User: The target is an integron gene cassette protein from bacteria: MFQLNVSDLLASYPGDSRELAFEGEVIPGYYPDITFTSPLDFTVKLIALDDGVEVVFESLQTEVQYEGNTHTISLSNVPRTFKELYDPIAPDDIKFIEKGNIDMKEILYEEILMAIL

The starting design is an 80-residue minibinder: NDEERKEEYIEVLKLLEFIINKFAKKLSEEQKQELREIAEEKAEKIIEVVEEEGESFSELLRRVKRMAVRVIMEYVRENQ

Predicted complex (target, then binder):
Amino acid sequence: MFQLNVSDLLASYPGDSRELAFEGEVIPGYYPDITFTSPLDFTVKLIALDDGVEVVFESLQTEVQYEGNTHTISLSNVPRTFKELYDPIAPDDIKFIEKGNIDMKEILYEEILMAIL
Amino acid sequence: NDEERKEEYIEVLKLLEFIINKFAKKLSEEQKQELREIAEEKAEKIIEVVEEEGESFSELLRRVKRMAVRVIMEYVRENQ
Repeated sequence: MFQLNVSDLLASYPGDSRELAFEGEVIPGYYPDITFTSPLDFTVKLIALDDGVEVVFESLQTEVQYEGNTHTISLSNVPRTFKELYDPIAPDDIKFIEKGNIDMKEILYEEILMAIL
Repeated sequence: NDEERKEEYIEVLKLLEFIINKFAKKLSEEQKQELREIAEEKAEKIIEVVEEEGESFSELLRRVKRMAVRVIMEYVRENQ
């Protein structure tokens, strides 16, 4: 599970940031016919907002196989937004912080799927 | 203007169809139609937000892609 606690960042000033690096991560296969053929390496920058956290994938590297084709994934500077307060009318690409935690798994998988389009 | 908005909406619909055909090939035509309806409704919401916030067409397409891959991923996972 790719959970990060952001409570300290939420208590800080807007614009404050943290940077984390992850190497050799494995995402469980949710989507049929997609297989990860290399571990996932990524670097994130977490930026405090007035009402949440912006998650920026500064780099993301992996390799997947889909329908017999190998896709080398190399992404940079991909921003995603997590809001502190749940809003049921928010657009579907906006995510929400739960009990001070963000779950990066869904957005990682979404960005990988977008990259093999 | 209304003509430009129609052209943008058509491009959004083409994008949704492309993504459905890419990732939902094994679904029945009835299931694909259900996906289209869900994705189109959610895309209309994104269009409204992008207009209100003054975001670019490129940002609109990016946000629609994010929504579509998520919606399709969840649907395929739950129906297989």

Where do they meet?

Reply: The binder's three helices face a target site combining a nonpolar patch (Leu113, Met114, Ile116, Leu117), tyrosines (Tyr30, Tyr31, Tyr66) and acidic residues (Asp92, Asp93, Glu106, Glu110). All structures and outcomes here are computed predictions, not assay results.

User: If the binder's Phe23 went to Asp, Val69 to Pro, Ile72 to Val and Glu74 to Gln, would binding suffer?

Reply: Yes, predicted binding suffers badly, and no reliable complex emerges. Phe23 and Val69 originally cover the target's nonpolar patch. Burying a charge there and putting proline into the third helix are both plausible causes.

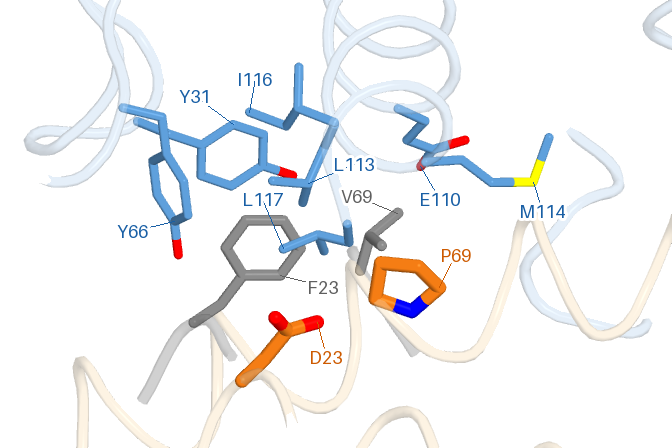
Phe23 to Asp and Val69 to Pro near the target's Tyr31, Leu113 and Leu117, with old side chains gray, new ones orange and target residues blue. Here and below, any dashes link polar atoms that lie close in one sampled model; the text counts only contacts that most of the models share.

User: Is Arg63 to Ala, Arg66 to Met and Glu74 to Thr a neutral combination?

Reply: Yes, it is predicted to be neutral. Salt bridges to the target's Asp93 and Glu111 go, but so does the like-charge pairing with its Arg80, and Met66 still touches its Met114. Losses and gains may cancel.

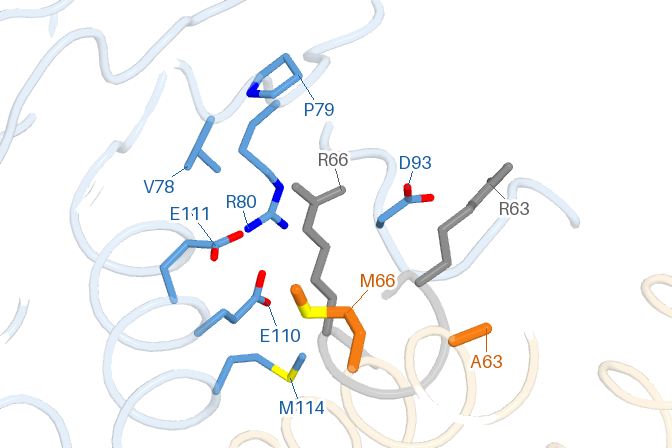
Arg66 to Met and Arg63 to Ala beside the target's Arg80, Asp93 and Met114.

User: Comment on whether Lys65 to Ile, Arg66 to Ala, Arg70 to Lys and Met73 to Phe favour binding.

Reply: Together they strongly disfavour predicted binding. On the target, position 65 loses Leu117, 66 loses Met114 and 73 loses Leu113. Lys70 still pairs with Asp92 but stops packing against Glu106 and Glu110. Thinner coverage of the target's helix probably hurts.

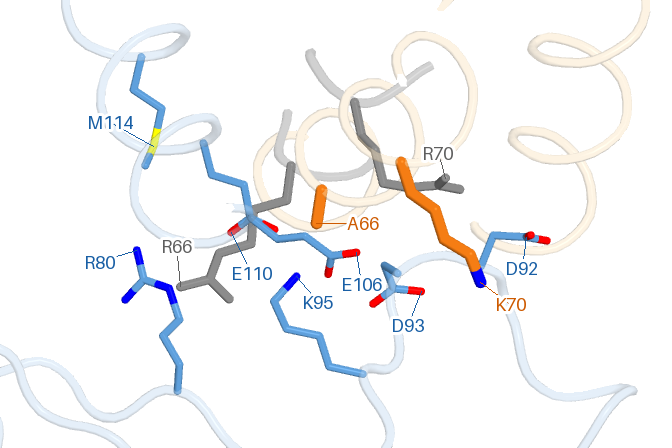
Arg66 to Ala and Arg70 to Lys near the target's Asp92, Glu110 and Met114.

User: Would Lys42 to Asn, Arg66 to Trp, Val69 to Phe and Arg70 to Ile harm binding?

Reply: No, modelled binding holds steady. Two salt bridges to the target's Asp92 vanish, but Trp66 spreads across its Arg80, Asp93, Glu110 and Met114, while Phe69 keeps valine's partners. Nonpolar bulk may compensate.

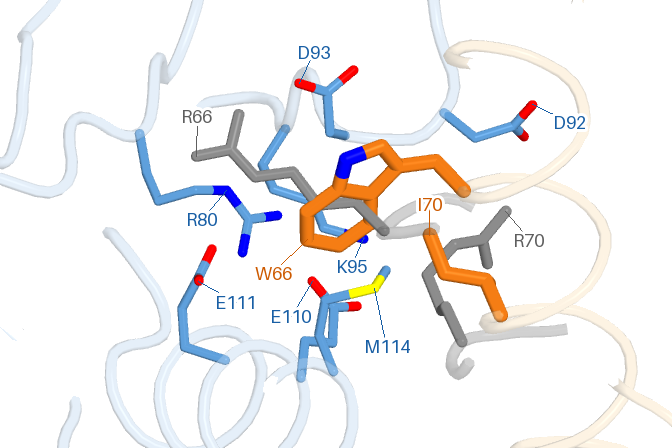
Arg66 to Trp and Arg70 to Ile among the target's Arg80, Asp92 and Glu110.

User: Is Arg62 to Gln a neutral change?

Reply: Yes, by prediction. Either side chain only grazes the target's Met114, so little seems to be at stake in this design.

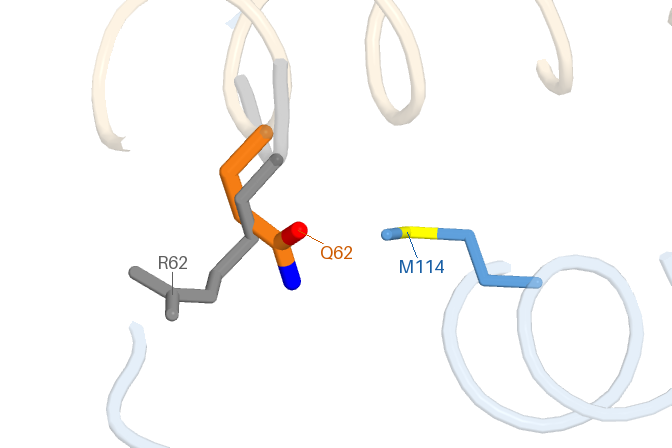
Arg62 to Gln near the target's Met114.

User: Do Lys42 to Asn, Lys45 to Trp and Val69 to Arg favour or disfavour binding?

Reply: They heavily disfavour computed binding, leaving no trustworthy arrangement. The original lysines contact the target's Asp92, Ile89 and Ala90. Asn42 appears in an earlier neutral candidate, so I suspect Arg69 more: it brings charge where valine meets the target's Leu113 and Met114. Trp45 could also contribute.

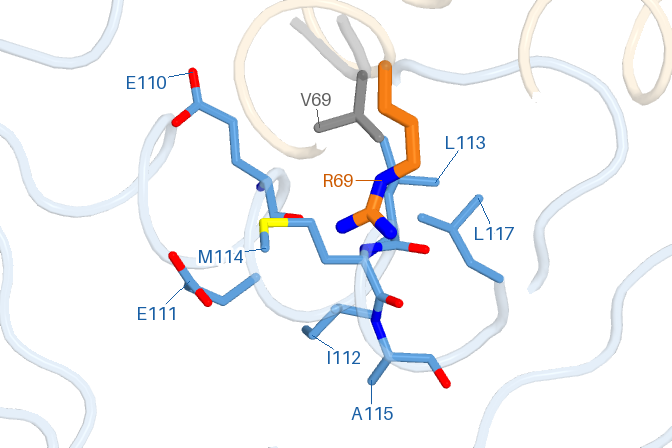
Val69 to Arg, laid onto the earlier design's pose, by the target's Leu113 and Met114.

User: If Ile46 became Val, would binding suffer?

Reply: No, it is expected to stay level. Both residues merely brush the target's Pro91, so one carbon fewer probably costs little.

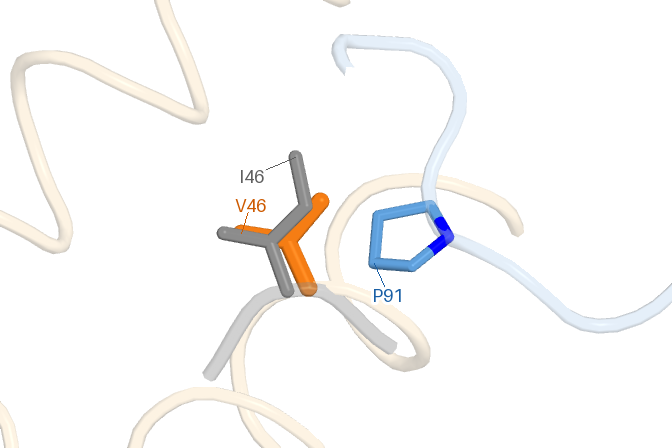
Ile46 to Val beside the target's Pro91.

User: Is a candidate with Lys22 to Leu, Lys45 to Phe, Arg66 to Leu and Val71 to His neutral?

Reply: Yes, in the predictions. Leu22 loses a hydrogen bond to the target's Ile116 backbone, and Phe45 has no lasting contact. Perhaps offsetting this, Leu66 rests on the target's Arg80, Asp93 and Met114, and His71 hydrogen-bonds to its Asp92.

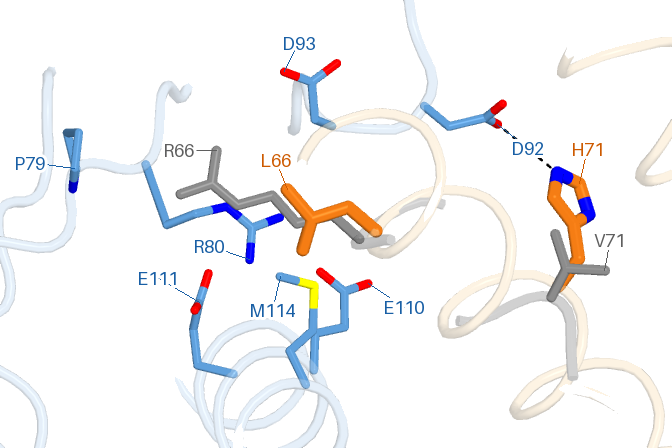
Arg66 to Leu and Val71 to His near the target's Arg80, Asp92 and Met114.

User: Comment on whether Phe23 to Leu favours or disfavours binding.

Reply: It is predicted to do neither. Leucine gives up packing on the target's Tyr31, Tyr66 and Ile116 but keeps Leu113 and Leu117, suggesting that a smaller nonpolar group suffices.

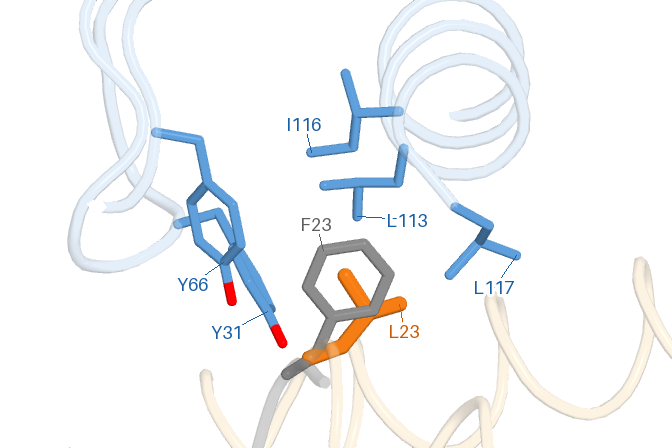
Phe23 to Leu facing the target's Tyr66, Leu113 and Leu117.

User: With Lys25 to Arg, Glu40 to Ile and Glu55 to Gln, would binding suffer?

Reply: No, predicted binding improves, and this becomes the best design so far. Arg25, in a loop, keeps lysine's salt bridge to the target's Glu67, while positions 40 and 55 have no lasting target contact before or after. The contacts don't explain the gain, though shedding two negative charges might suit an acidic target.

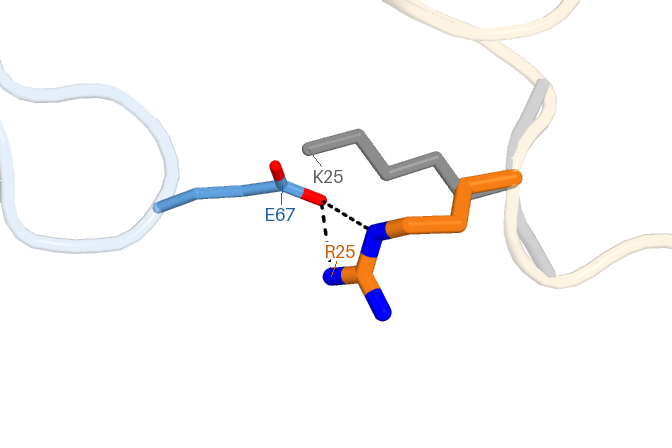
Lys25 to Arg beside the target's Glu67.

User: On that design, is Arg66 to Ile neutral?

Reply: No, it is computed to be beneficial and is carried forward. Arginine bonds to the target's Pro79 backbone and Glu111, but crowds its positive Arg80. Isoleucine packs on the target's Arg80, Asp93 and Met114 without that charge, while the binder's Arg62 takes over the Pro79 bond, itself nearing Arg80. Uncharged packing probably suits position 66, although Met, Trp and Leu give no net gain in their combinations.

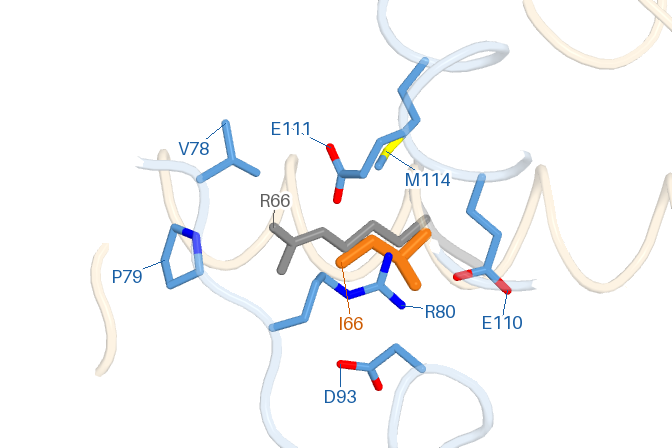
Arg66 to Ile against the target's Arg80, Asp93 and Met114.

User: Does Glu8 to Asp favour or disfavour binding?

Reply: Neither, according to the prediction. This first-helix position keeps its charge and stays clear of the target.

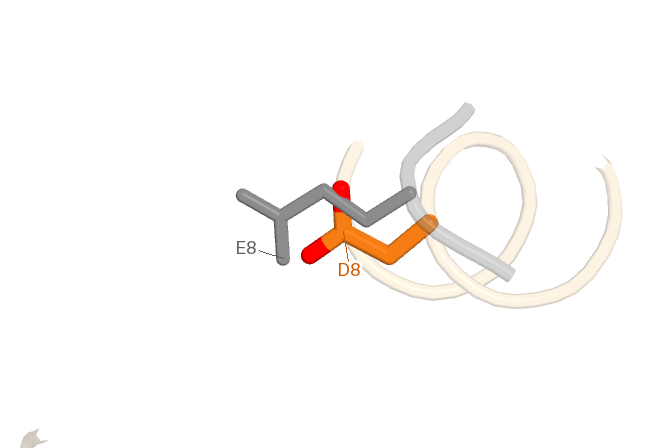
Glu8 to Asp, with no target residue close enough to draw.

User: If Phe18 went to Lys, Glu41 to Ala, Val49 to Ser and Arg62 to Gln, would binding suffer?

Reply: No, modelled binding improves, making this the best design so far. Lys18 and Ser49 loosen contact with the target's Leu117 and Pro91, and position 41 remains uninvolved. Gln62 drops arginine's bonds to the target's Pro79 and Glu111, but also the charge beside Arg80, and the binder's Arg70 regains packing on the target's Glu106 and Glu110. Gln62 alone is neutral in the starting design, so it may help only alongside Ile66, or the other changes may be responsible.

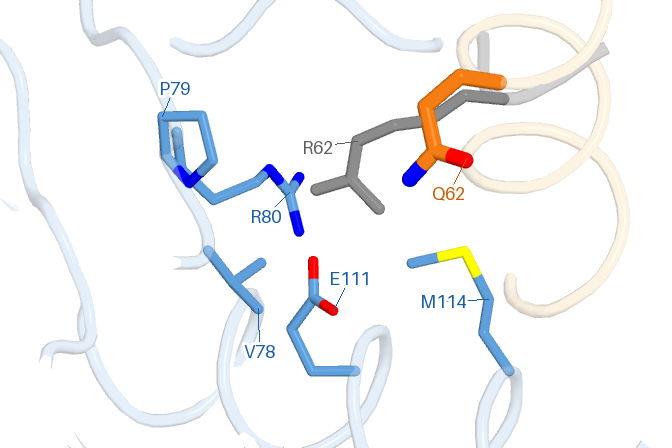
Arg62 to Gln near the target's Pro79, Arg80 and Glu111.

User: Are Ile19 to Leu, Met67 to Gln and Val69 to Asp neutral together?

Reply: No, they are predicted to be highly detrimental, with no dependable placement of the binder. Ile19 and Met67 previously touch the target's Leu117 and Asp92. Asp69 is the likeliest cause, since it would put a negative charge against the target's Leu113 and Met114 and beside its Glu110.

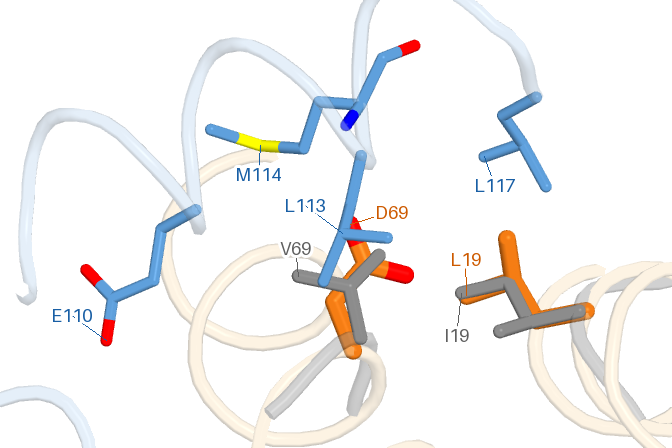
Val69 to Asp and Ile19 to Leu, laid onto the earlier design's pose, near the target's Glu110, Leu113 and Leu117.

User: Comment on how Lys22 to Arg, Phe23 to Tyr and Arg70 to Phe affect binding.

Reply: They sharply disfavour predicted binding, and the complex becomes uncertain. Phe70 cannot replace arginine's salt bridges to the target's Asp92, Glu106 and Glu110. Tyr23 adds a hydroxyl at the nonpolar patch, and Arg22 might disturb lysine's bond to the target's Ile116. Their effects cannot be separated.

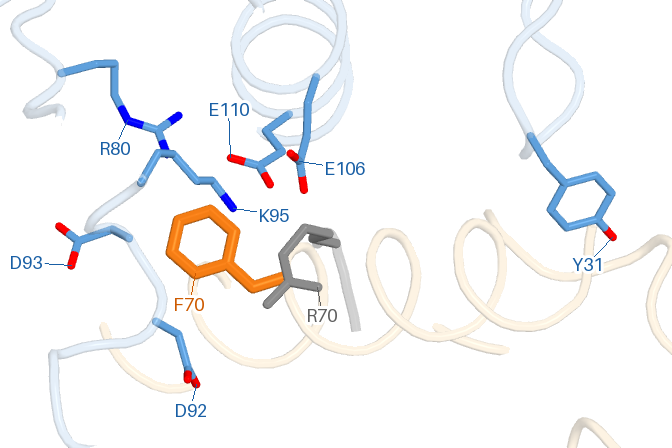
Arg70 to Phe among the target's Asp92, Glu106 and Glu110.

User: Would Ile19 to Val, Lys22 to Leu, Gln62 to Thr and Arg70 to Ala harm binding?

Reply: Yes, expected binding suffers greatly. Val19 and Leu22 still touch the target's Leu117, though Leu22 loses the Ile116 bond, and Thr62 gives up only a glancing contact. Ala70 hardly reaches the target's acidic cluster. It is the main suspect, lacking both arginine's charge and the bulk of the Ile70 tolerated earlier.

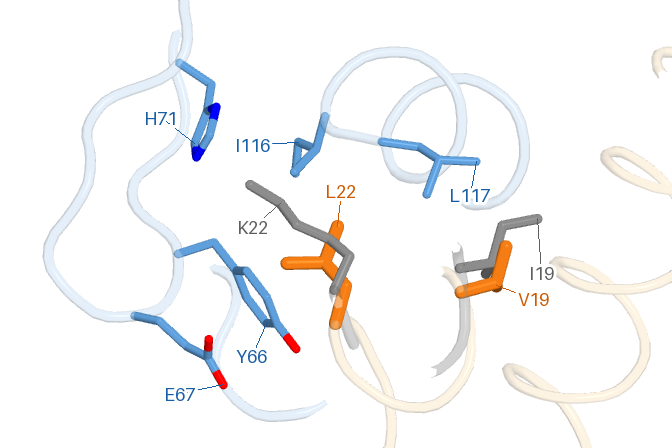
Lys22 to Leu and Ile19 to Val near the target's Tyr66, Ile116 and Leu117.

User: Which design is best overall, and what does this target want?

Reply: The best carries Lys18, Arg25, Ile40, Ala41, Ser49, Gln55, Gln62 and Ile66. It is predicted to bind far better than the start, with a confidently modelled interface: NDEERKEEYIEVLKLLEKIINKFARKLSEEQKQELREIAIAKAEKIIESVEEEGQSFSELLQRVKIMAVRVIMEYVRENQ

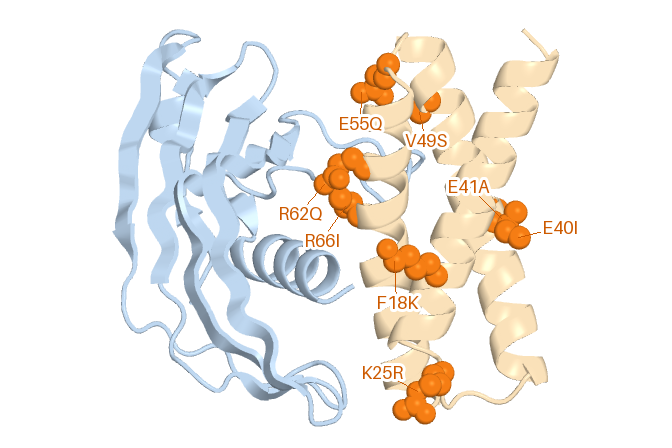
The whole final complex, with the target pale blue, the binder pale orange and side chains that differ from the start as orange spheres.

The predictions favour nonpolar side chains against the target's Leu113, Met114 and Leu117: Ile19, Phe or Leu at 23, Val69 and Met73. Position 66 does well with isoleucine beside the target's Arg80.

Around this core, they favour positive residues facing the target's acids: Arg70 at Asp92, Glu106 and Glu110, Arg25 at Glu67, and the seemingly more dispensable Lys42 and Arg63 at Asp92 and Asp93. The binder's Glu74 and Arg77 add hydrogen bonds at the target's Tyr30.

They suggest avoiding charge at 23 or 69, proline at 69, positive charge near the target's Arg80, and losing both charge and bulk at 70. Most of these warnings come from combined changes, so they remain inferences.